Tuning a nanobody against a Streptomycetaceae peptidase

The site on this Streptomycetaceae peptidase poses a problem of mixed chemistry. Its strands and loops set charged arginines and lysines beside polar threonines and nonpolar leucine, valine and proline. A binder has to cover the nonpolar surface while finding partners for any polar groups it shields from water.

Target sequence: MSEAAETAETAETAEAGGISASRVYYTTSEKTTKVRSGPSTSHRLVRTLPKHSAVNIGCQCDGEKVSGPYGTSKIWDRIAPGQYIPDAYVHTGSDGYVAPRC

Starting nanobody: QVQLQESGGGLVQAGGSLRLSCAASGRTISNYEMGWYRQAPGKEREFVATIITSGITFYADSVKGRFTISRDNAKNTVYLQMNSLKPEDTAVYYCAAVPTDGDDYDGDDDVPFYWGQGTQVTVSS

Folding the sequences together gives this model.
């Protein structure tokens, strides 16, 4: 579900309410990003994303507070079922939520 | 450091199958997360499949049910079995290796990706 970055996505990307408008964001170019099975670093490693990987954010939830290239945040992004990354590693242009809550 | 060489690409008709191989040298792959990525002309490189050191596999939605990643640690080789191929699967396929310490989650997330040179897969309609 639901919504679309290469480098900059348009600020006016439609919200995901009832339609599939894929939103693509990019992970940091500074380092790789570990994908977890839940919204914490104590959840099982699922896979590792290369630097500057394109991801879709299906929903966002609160989890472990993580410091990363884009600041410190408790927000985690679900990029596929059972696959979560810390929002602190994702360039969304926002300190807050950019997708529905999980 | 690990070096990777892909093989097995080629031209195949839609509905056909190919098996890609990724032979590793320099290091044994038993302590590496291994993966396949692909890049079509004019597009960003995209994730296809990974197999982590425990043997658990993950797939992109676009290939789930059609592609199978596997590894043979004795041959130091990773495979991608690609079935029911579609023209949309046309791309250069790259093998990737990421060193892991098993479950080291206290470490730095700045770990290297090692990439092969790529093998072309072309699926004709």
């Amino acid at each position: 579900m639901s919504e679309a970055a290469e480098t900059a996505e348009t600020a006016e990307t439609a919200e995901a309410g009832g339609i599939s408008a894929s939103r693509v964001y990019y992970t940091t170019s500074e380092k790789t990003t570990k994908v977890r099975s839940g919204p914490s670093t104590s959840h099982r490693l699922v896979r590792t994303l290369p630097k500057h990987s394109a991801v879709n954010i299906g929903c966002q939830c609160d989890g472990e507070k993580v410091s990363g290239p884009y600041g410190t945040s408790k927000i985690w992004d679900r990029i596929a079922p059972g696959q979560y990354i810390p929002d602190a590693y994702v360039h969304t242009g926002s300190d807050g939520y950019v997708a529905p809550r999980c | 450091q690990v070096q990777l060489q892909e093989s097995g690409g080629g031209l195949v008709q839609a509905g056909g199958s190919l098996r890609l191989s990724c032979a590793a040298s320099g290091r044994t792959i038993s302590n590496y997360e291994m993966g396949w990525y692909r890049q079509a002309p004019g597009k960003e490189r995209e994730f296809v499949a990974t197999i982590i050191t425990s043997g658990i596999t993950f797939y992109a939605d676009s290939v789930k049910g059609r592609f199978t990643i596997s590894r043979d640690n004795a041959k130091n080789t990773v495979y991608l079995q690609m079935n029911s191929l579609k023209p949309e699967d046309t791309a250069v396929y790259y093998c990737a290796a990421v060193p892991t310490d098993g479950d080291d989650y206290d470490g730095d997330d700045d770990v290297p990706f090692y990439w092969g040179q790529g093998t072309q897969v072309t699926v004709s309609s």

All structures and binding effects described here are inferred by computation, not observed in experiments. Residues are numbered sequentially along each chain, without an antibody numbering scheme. Each round makes substitutions in the best nanobody so far, called the parent, and is judged against it.

Round 1. The D108N+D110P variant shows greatly reduced predicted binding. In the parent's CDR3, D108 only grazes target K31, while D110 rests against K31 and forms a salt bridge with target K51. The variant cannot be placed reliably on the target. Removing negative charge beside these lysines is a likely cost, and proline may also bend the loop, but the two substitutions are not tested separately.

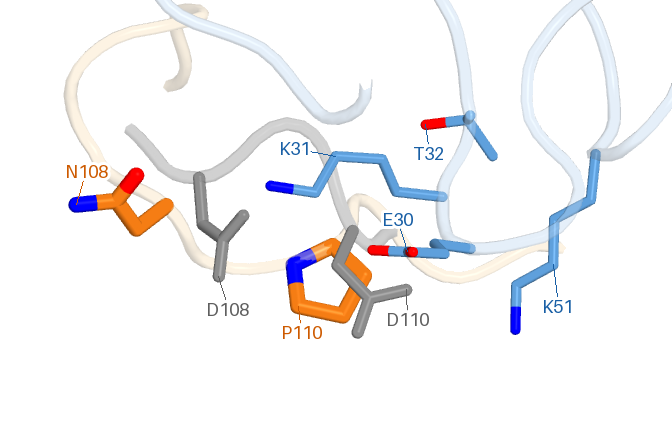
D108N+D110P near target E30, K31, T32 and K51, with old side chains in gray, new ones in orange and target residues in blue. The close-ups each come from a single predicted structure, whose polar contacts are dashed; some don't hold up in repeat predictions, and the text doesn't count them.

Round 2. After Y105W+F113I, the binder is expected to hold the target far more loosely than the parent does. Both positions are in CDR3: Y105 lies against target R36, and F113 covers a patch formed by target T32, T48, L49 and P50. No dependable complex emerges for the variant. Tryptophan may be too bulky, isoleucine may cover too little of the patch, or both.

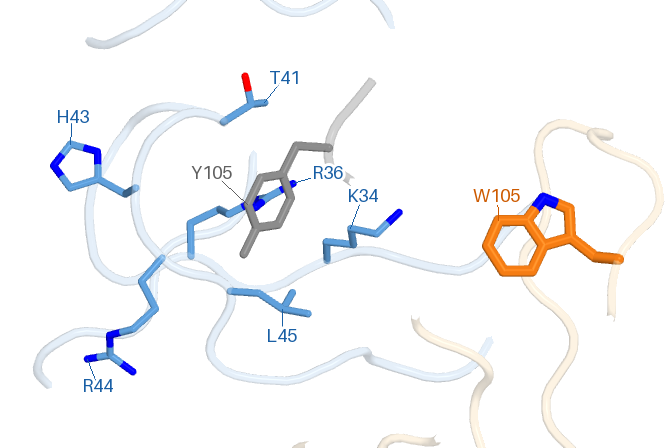
Y105W laid onto the parent's pose, near target K34, R36 and T41.

Round 3. Carrying F113H alone, the binder is severely impaired in predicted binding relative to the parent. Histidine keeps a flat ring where phenylalanine meets target T32, T48, L49 and P50, yet the model finds no convincing way to seat the variant. Histidine is smaller and more polar, so the patch appears to need a broad nonpolar face.

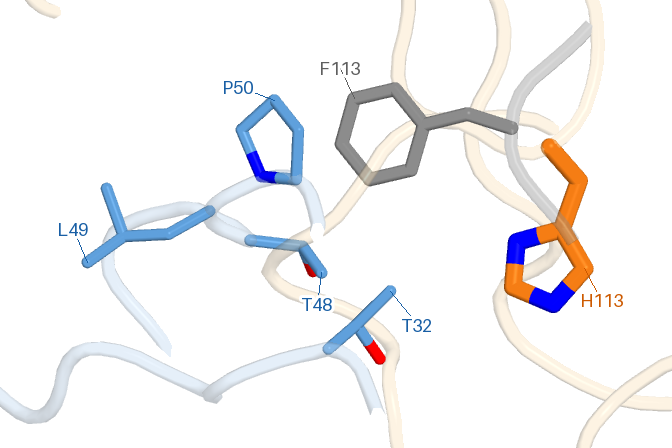
F113H laid onto the parent's pose, with target T32, T48, L49 and P50.

Round 4. The F58M variant shows essentially unchanged computed binding. In CDR2, F58 touches target V46, and the flexible methionine keeps that contact while also reaching target Q83. The ring seems dispensable here, and the added contact brings no evident benefit. The starting design remains the parent.

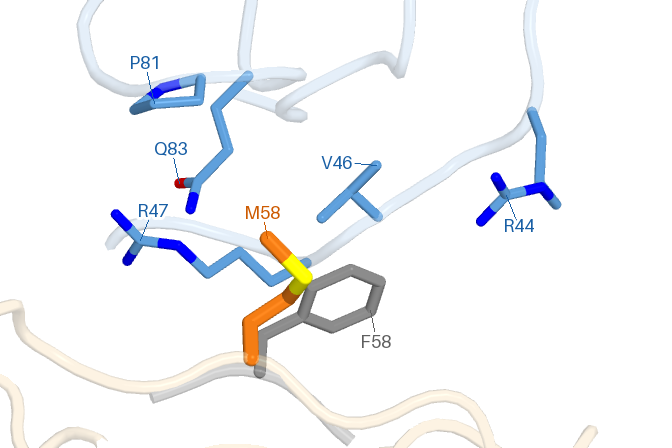
F58M beside target V46, R47 and Q83.

Round 5. After Y105V+F113V, the modelled grip on the target is much looser than the parent's. Short valines replace the CDR3 rings that lie on target R36 and on the patch around target L49, and the variant has no trustworthy placement. Given round 3, losing F113 could be explanation enough, so the importance of Y105 stays unresolved.

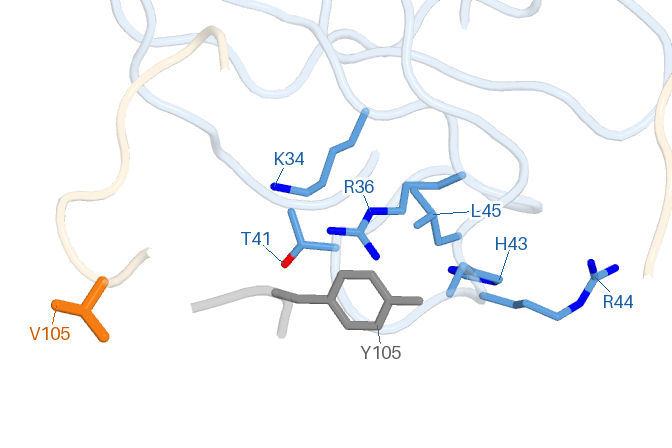
Y105V overlaid on the parent's pose, near target K34, R36 and T41.

Round 6. Carrying F58V, the binder is improved over the parent in predicted binding. This CDR2 position trades its contact with target V46 for one with target R47, which binder E33, F47 and T50 also touch in the starting design. Arginine has a nonpolar stretch below its charged tip, and compact valine may fit there better than phenylalanine or methionine can. The variant becomes the parent.

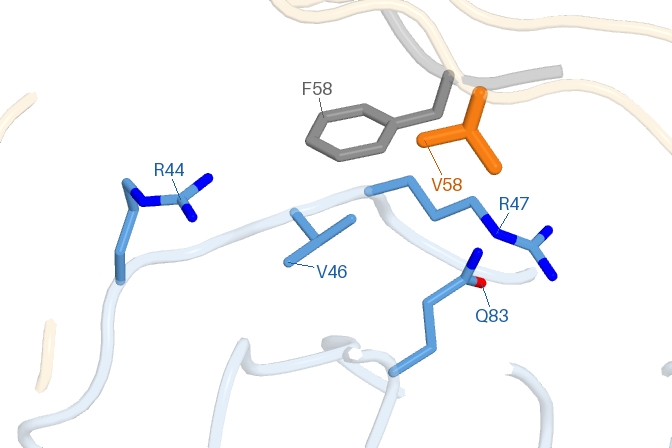
F58V among target R44, V46, R47 and Q83.

Round 7. The E33W+I56Q variant shows sharply reduced binding in the model. In the parent, E33 of CDR1 lies against target R47 and T48 and hydrogen-bonds to the side chain and backbone of T48, whereas I56 of CDR2 only brushes target R44. The variant's position on the target is uncertain. Bulky tryptophan cannot accept hydrogen bonds as glutamate does, which makes E33W the likelier cause, though it is not isolated.

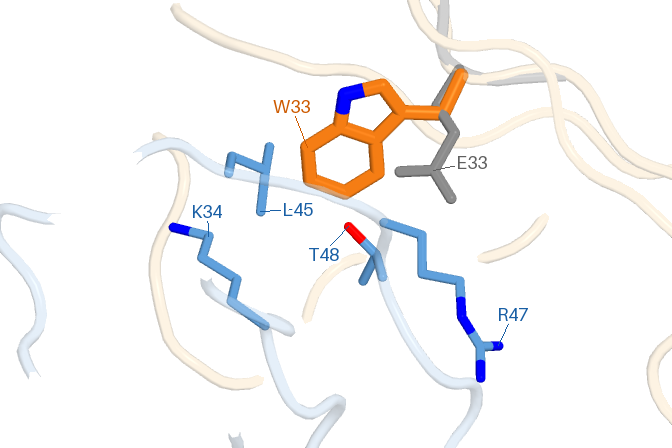
E33W laid onto the parent's pose, near target L45, R47 and T48.

Round 8. After I56S+D106K, the binder is predicted to hold the target more tightly than the parent does. In CDR2, serine gives up the marginal contact of I56 with target R44. In CDR3, lysine reaches target T41, where D106 had no lasting partner. Binder V111 also regains a contact with target T32 seen in the starting design. Lysine's reach or a small adjustment of the loop may help, but neither substitution can be credited alone. Both are carried forward.

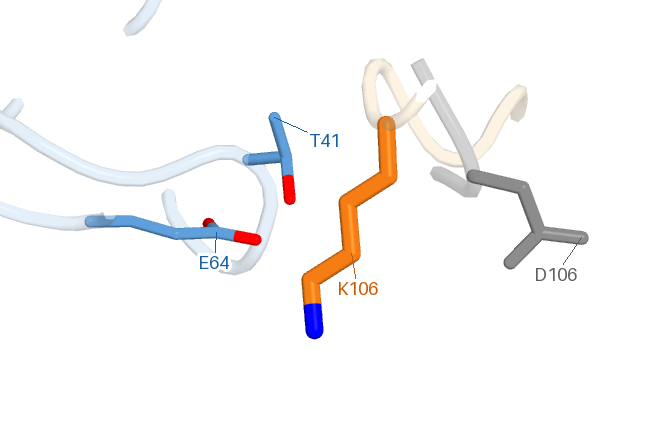
D106K with target T41 and E64, the old binder laid onto the new pose.

Round 9. Carrying T53P+T100Y, the binder improves on the parent in computed binding. Position 53 in CDR2 has no stable contact with the target before or after. T100 in CDR3 has none either, but tyrosine lies against target L45 and hydrogen-bonds to its backbone. Binder D110 also gains hydrogen bonds to the side chain and backbone of target T32. A ring tipped with a hydroxyl plausibly suits both parts of the leucine, though proline may contribute by stiffening CDR2. This variant is the new parent.

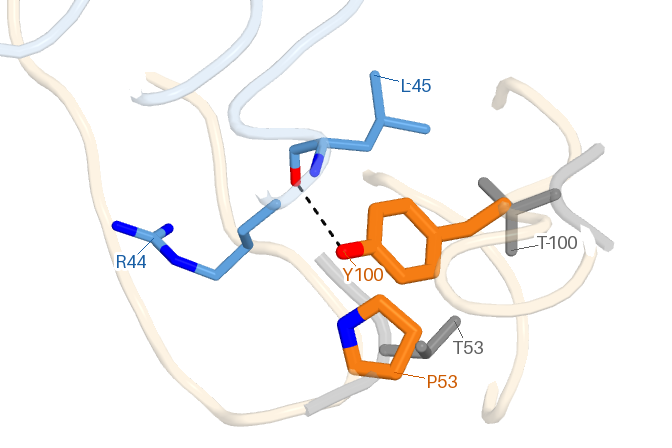
T53P+T100Y with target R44 and L45.

Round 10. The E33A+V111E variant shows much weaker predicted binding. Alanine in CDR1 loses the hold that E33 has on target R47 and T48. In CDR3, E111 keeps the backbone hydrogen bond to target T32 but exchanges valine's packing there for a salt bridge with target K34. The binder shifts, and its D110 loses the hydrogen bond to the T32 side chain. The new charge pair apparently cannot repay these losses.

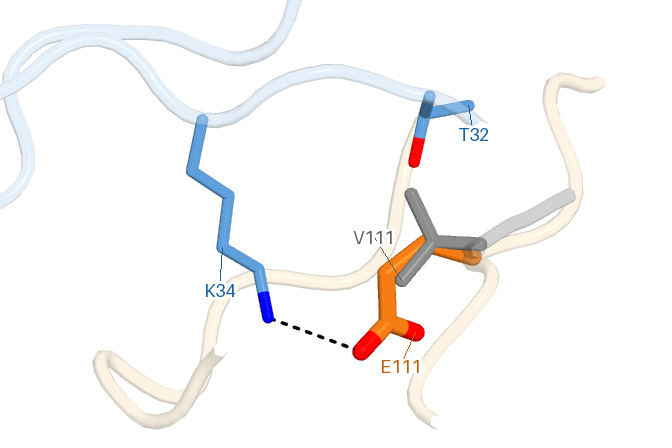
V111E with target T32 and K34, the old binder laid onto the new pose.

Round 11. After Y100R+F113R, the binder's expected hold is far looser than the parent's. The substitutions remove the CDR3 rings that meet target L45 and the patch around target L49, and no credible bound arrangement is found. Arginine is probably a poor match for these nonpolar surfaces, and it brings positive charge to an already basic site.

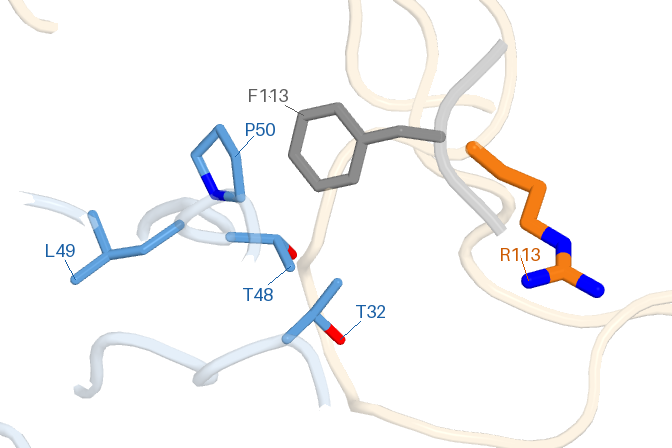
F113R overlaid on the parent's pose, with target T32, T48, L49 and P50.

Round 12. Carrying V58F+Y100T, which restores two starting residues, the binder is heavily impaired in modelled binding relative to the parent. Position 58 moves from target R47 back to V46, and threonine loses the packing and hydrogen bond that tyrosine makes with target L45. As the binder shifts, its framework Y37 leaves target P50, and its D110 loses contacts with target K31 and the T32 backbone. The damage thus seems to spread well beyond the substituted positions.

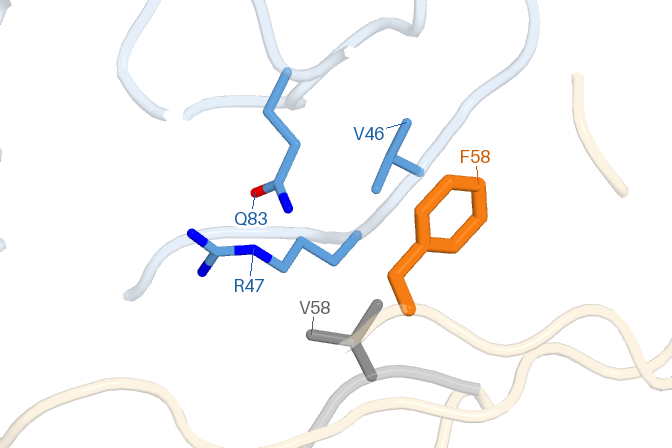
V58F beside target V46, R47 and Q83.

Round 13. The S56R+F113L variant shows greatly reduced computed binding. In the parent, S56 sits at the edge of target R44 and F113 covers the patch around target L49; the variant cannot be positioned with confidence. Arginine may be repelled by R44, and leucine, though nonpolar, lacks phenylalanine's flat face. Either could account for the result.

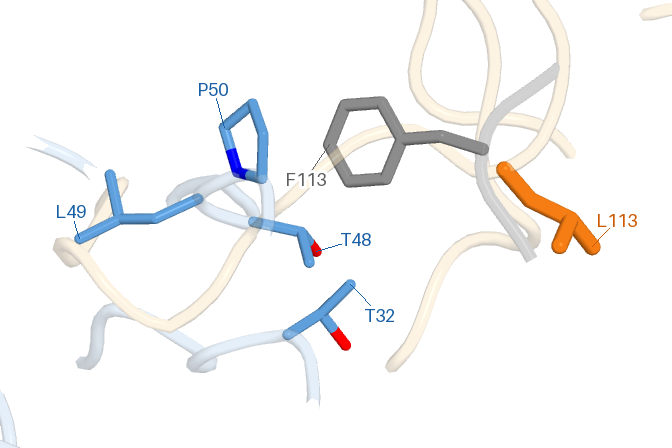
F113L laid onto the parent's pose, with target T32, T48, L49 and P50.

Round 14. After V58E+D101N, the binder is predicted to hold on far more loosely than the parent does. It adopts a different pose, in which E58 leaves target R47, forms a salt bridge with target R44, and hydrogen-bonds to that residue's backbone and to target S37. In CDR3, asparagine loses the faint contact of D101 with target L45. The new polar contacts look attractive, but they probably come at the expense of a better overall fit.

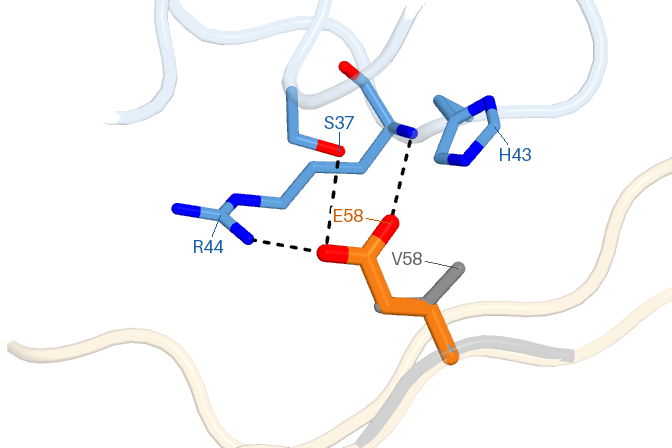
V58E with target S37, H43 and R44, the old binder laid onto the new pose.

Round 15. Carrying V58F+V111F, the binder falls far below the parent in expected binding. F58 again meets target V46 instead of R47. F111 only skims target T32 and K34, losing valine's packing and backbone hydrogen bond to T32. The pose shifts, costing binder Y100 its hydrogen bond to target L45, binder Y105 its contact with target R36, and binder D110 its contact with target K31. One or both rings may be too large to let CDR3 settle.

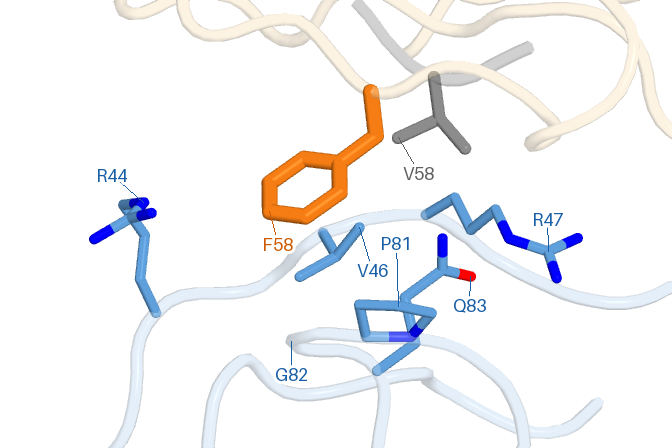
V58F among target R44, V46, R47 and Q83.

Round 16. The V58F variant shows greatly reduced predicted binding. Phenylalanine now lies against target Q83 in place of valine's contact with R47, and the binder shifts. Its D109 gains a backbone hydrogen bond to target T32, but its E33 loses packing against target T48 and its D110 loses the hydrogen bond to the T32 side chain. Because this substitution is so costly alone, rounds 12 and 15 cannot establish how much Y100T or V111F matters.

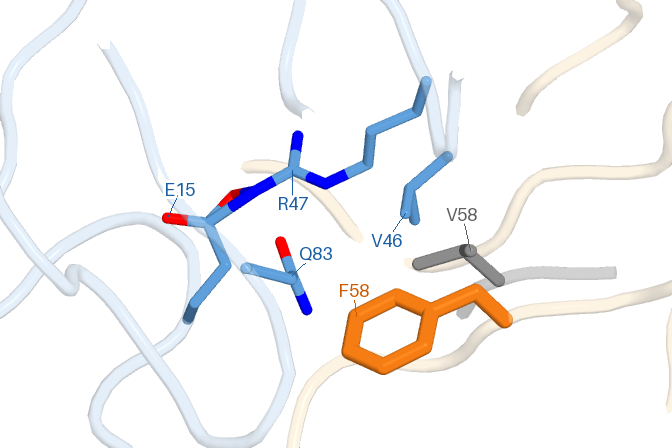
V58F with target E15, V46, R47 and Q83.

The best design overall is the one from round 9. It carries T53P+I56S+F58V+T100Y+D106K, has a confidently modelled interface, and is predicted to bind far better than the starting nanobody.

Final nanobody: QVQLQESGGGLVQAGGSLRLSCAASGRTISNYEMGWYRQAPGKEREFVATIIPSGSTVYADSVKGRFTISRDNAKNTVYLQMNSLKPEDTAVYYCAAVPYDGDDYKGDDDVPFYWGQGTQVTVSS

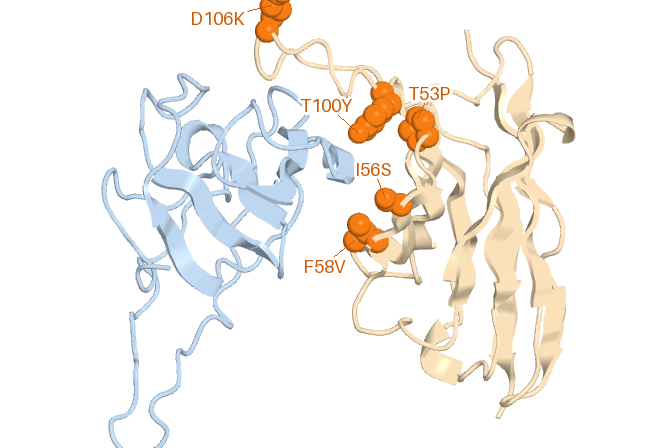
The final complex, with the target in pale blue, the binder in pale orange and side chains that differ from the start as orange spheres.

The predictions favor a binder that covers the target's stretch from L45 to P50 and pairs with the polar groups around it. The clearest preferences are phenylalanine at binder position 113, over target T32, T48, L49 and P50, and compact, nonpolar valine at 58, against target R47. Binder Y37 and W115 on target P50, F47 and T50 on target R47, and V98 on target T48 complete this cover, although none of them is varied.

Other preferences rest on paired substitutions and are less certain. The models favor glutamate at binder position 33 for hydrogen bonds to target T48, and aspartate at 110 for target T32 and K51. They also favor tyrosine at 100 against target L45 and valine at 111 against target T32. Binder P53, S56 and K106 have no steady target contact in the final model, so its contacts do not explain what they add.

The predictions argue against replacing binder F113, removing the acids at 33 and 110, or putting bulk at 58. Although the site is rich in positive charge, a new salt bridge is not sufficient reason to add an acid: both variants that gain one move out of the parent's pose and are predicted to bind much more weakly.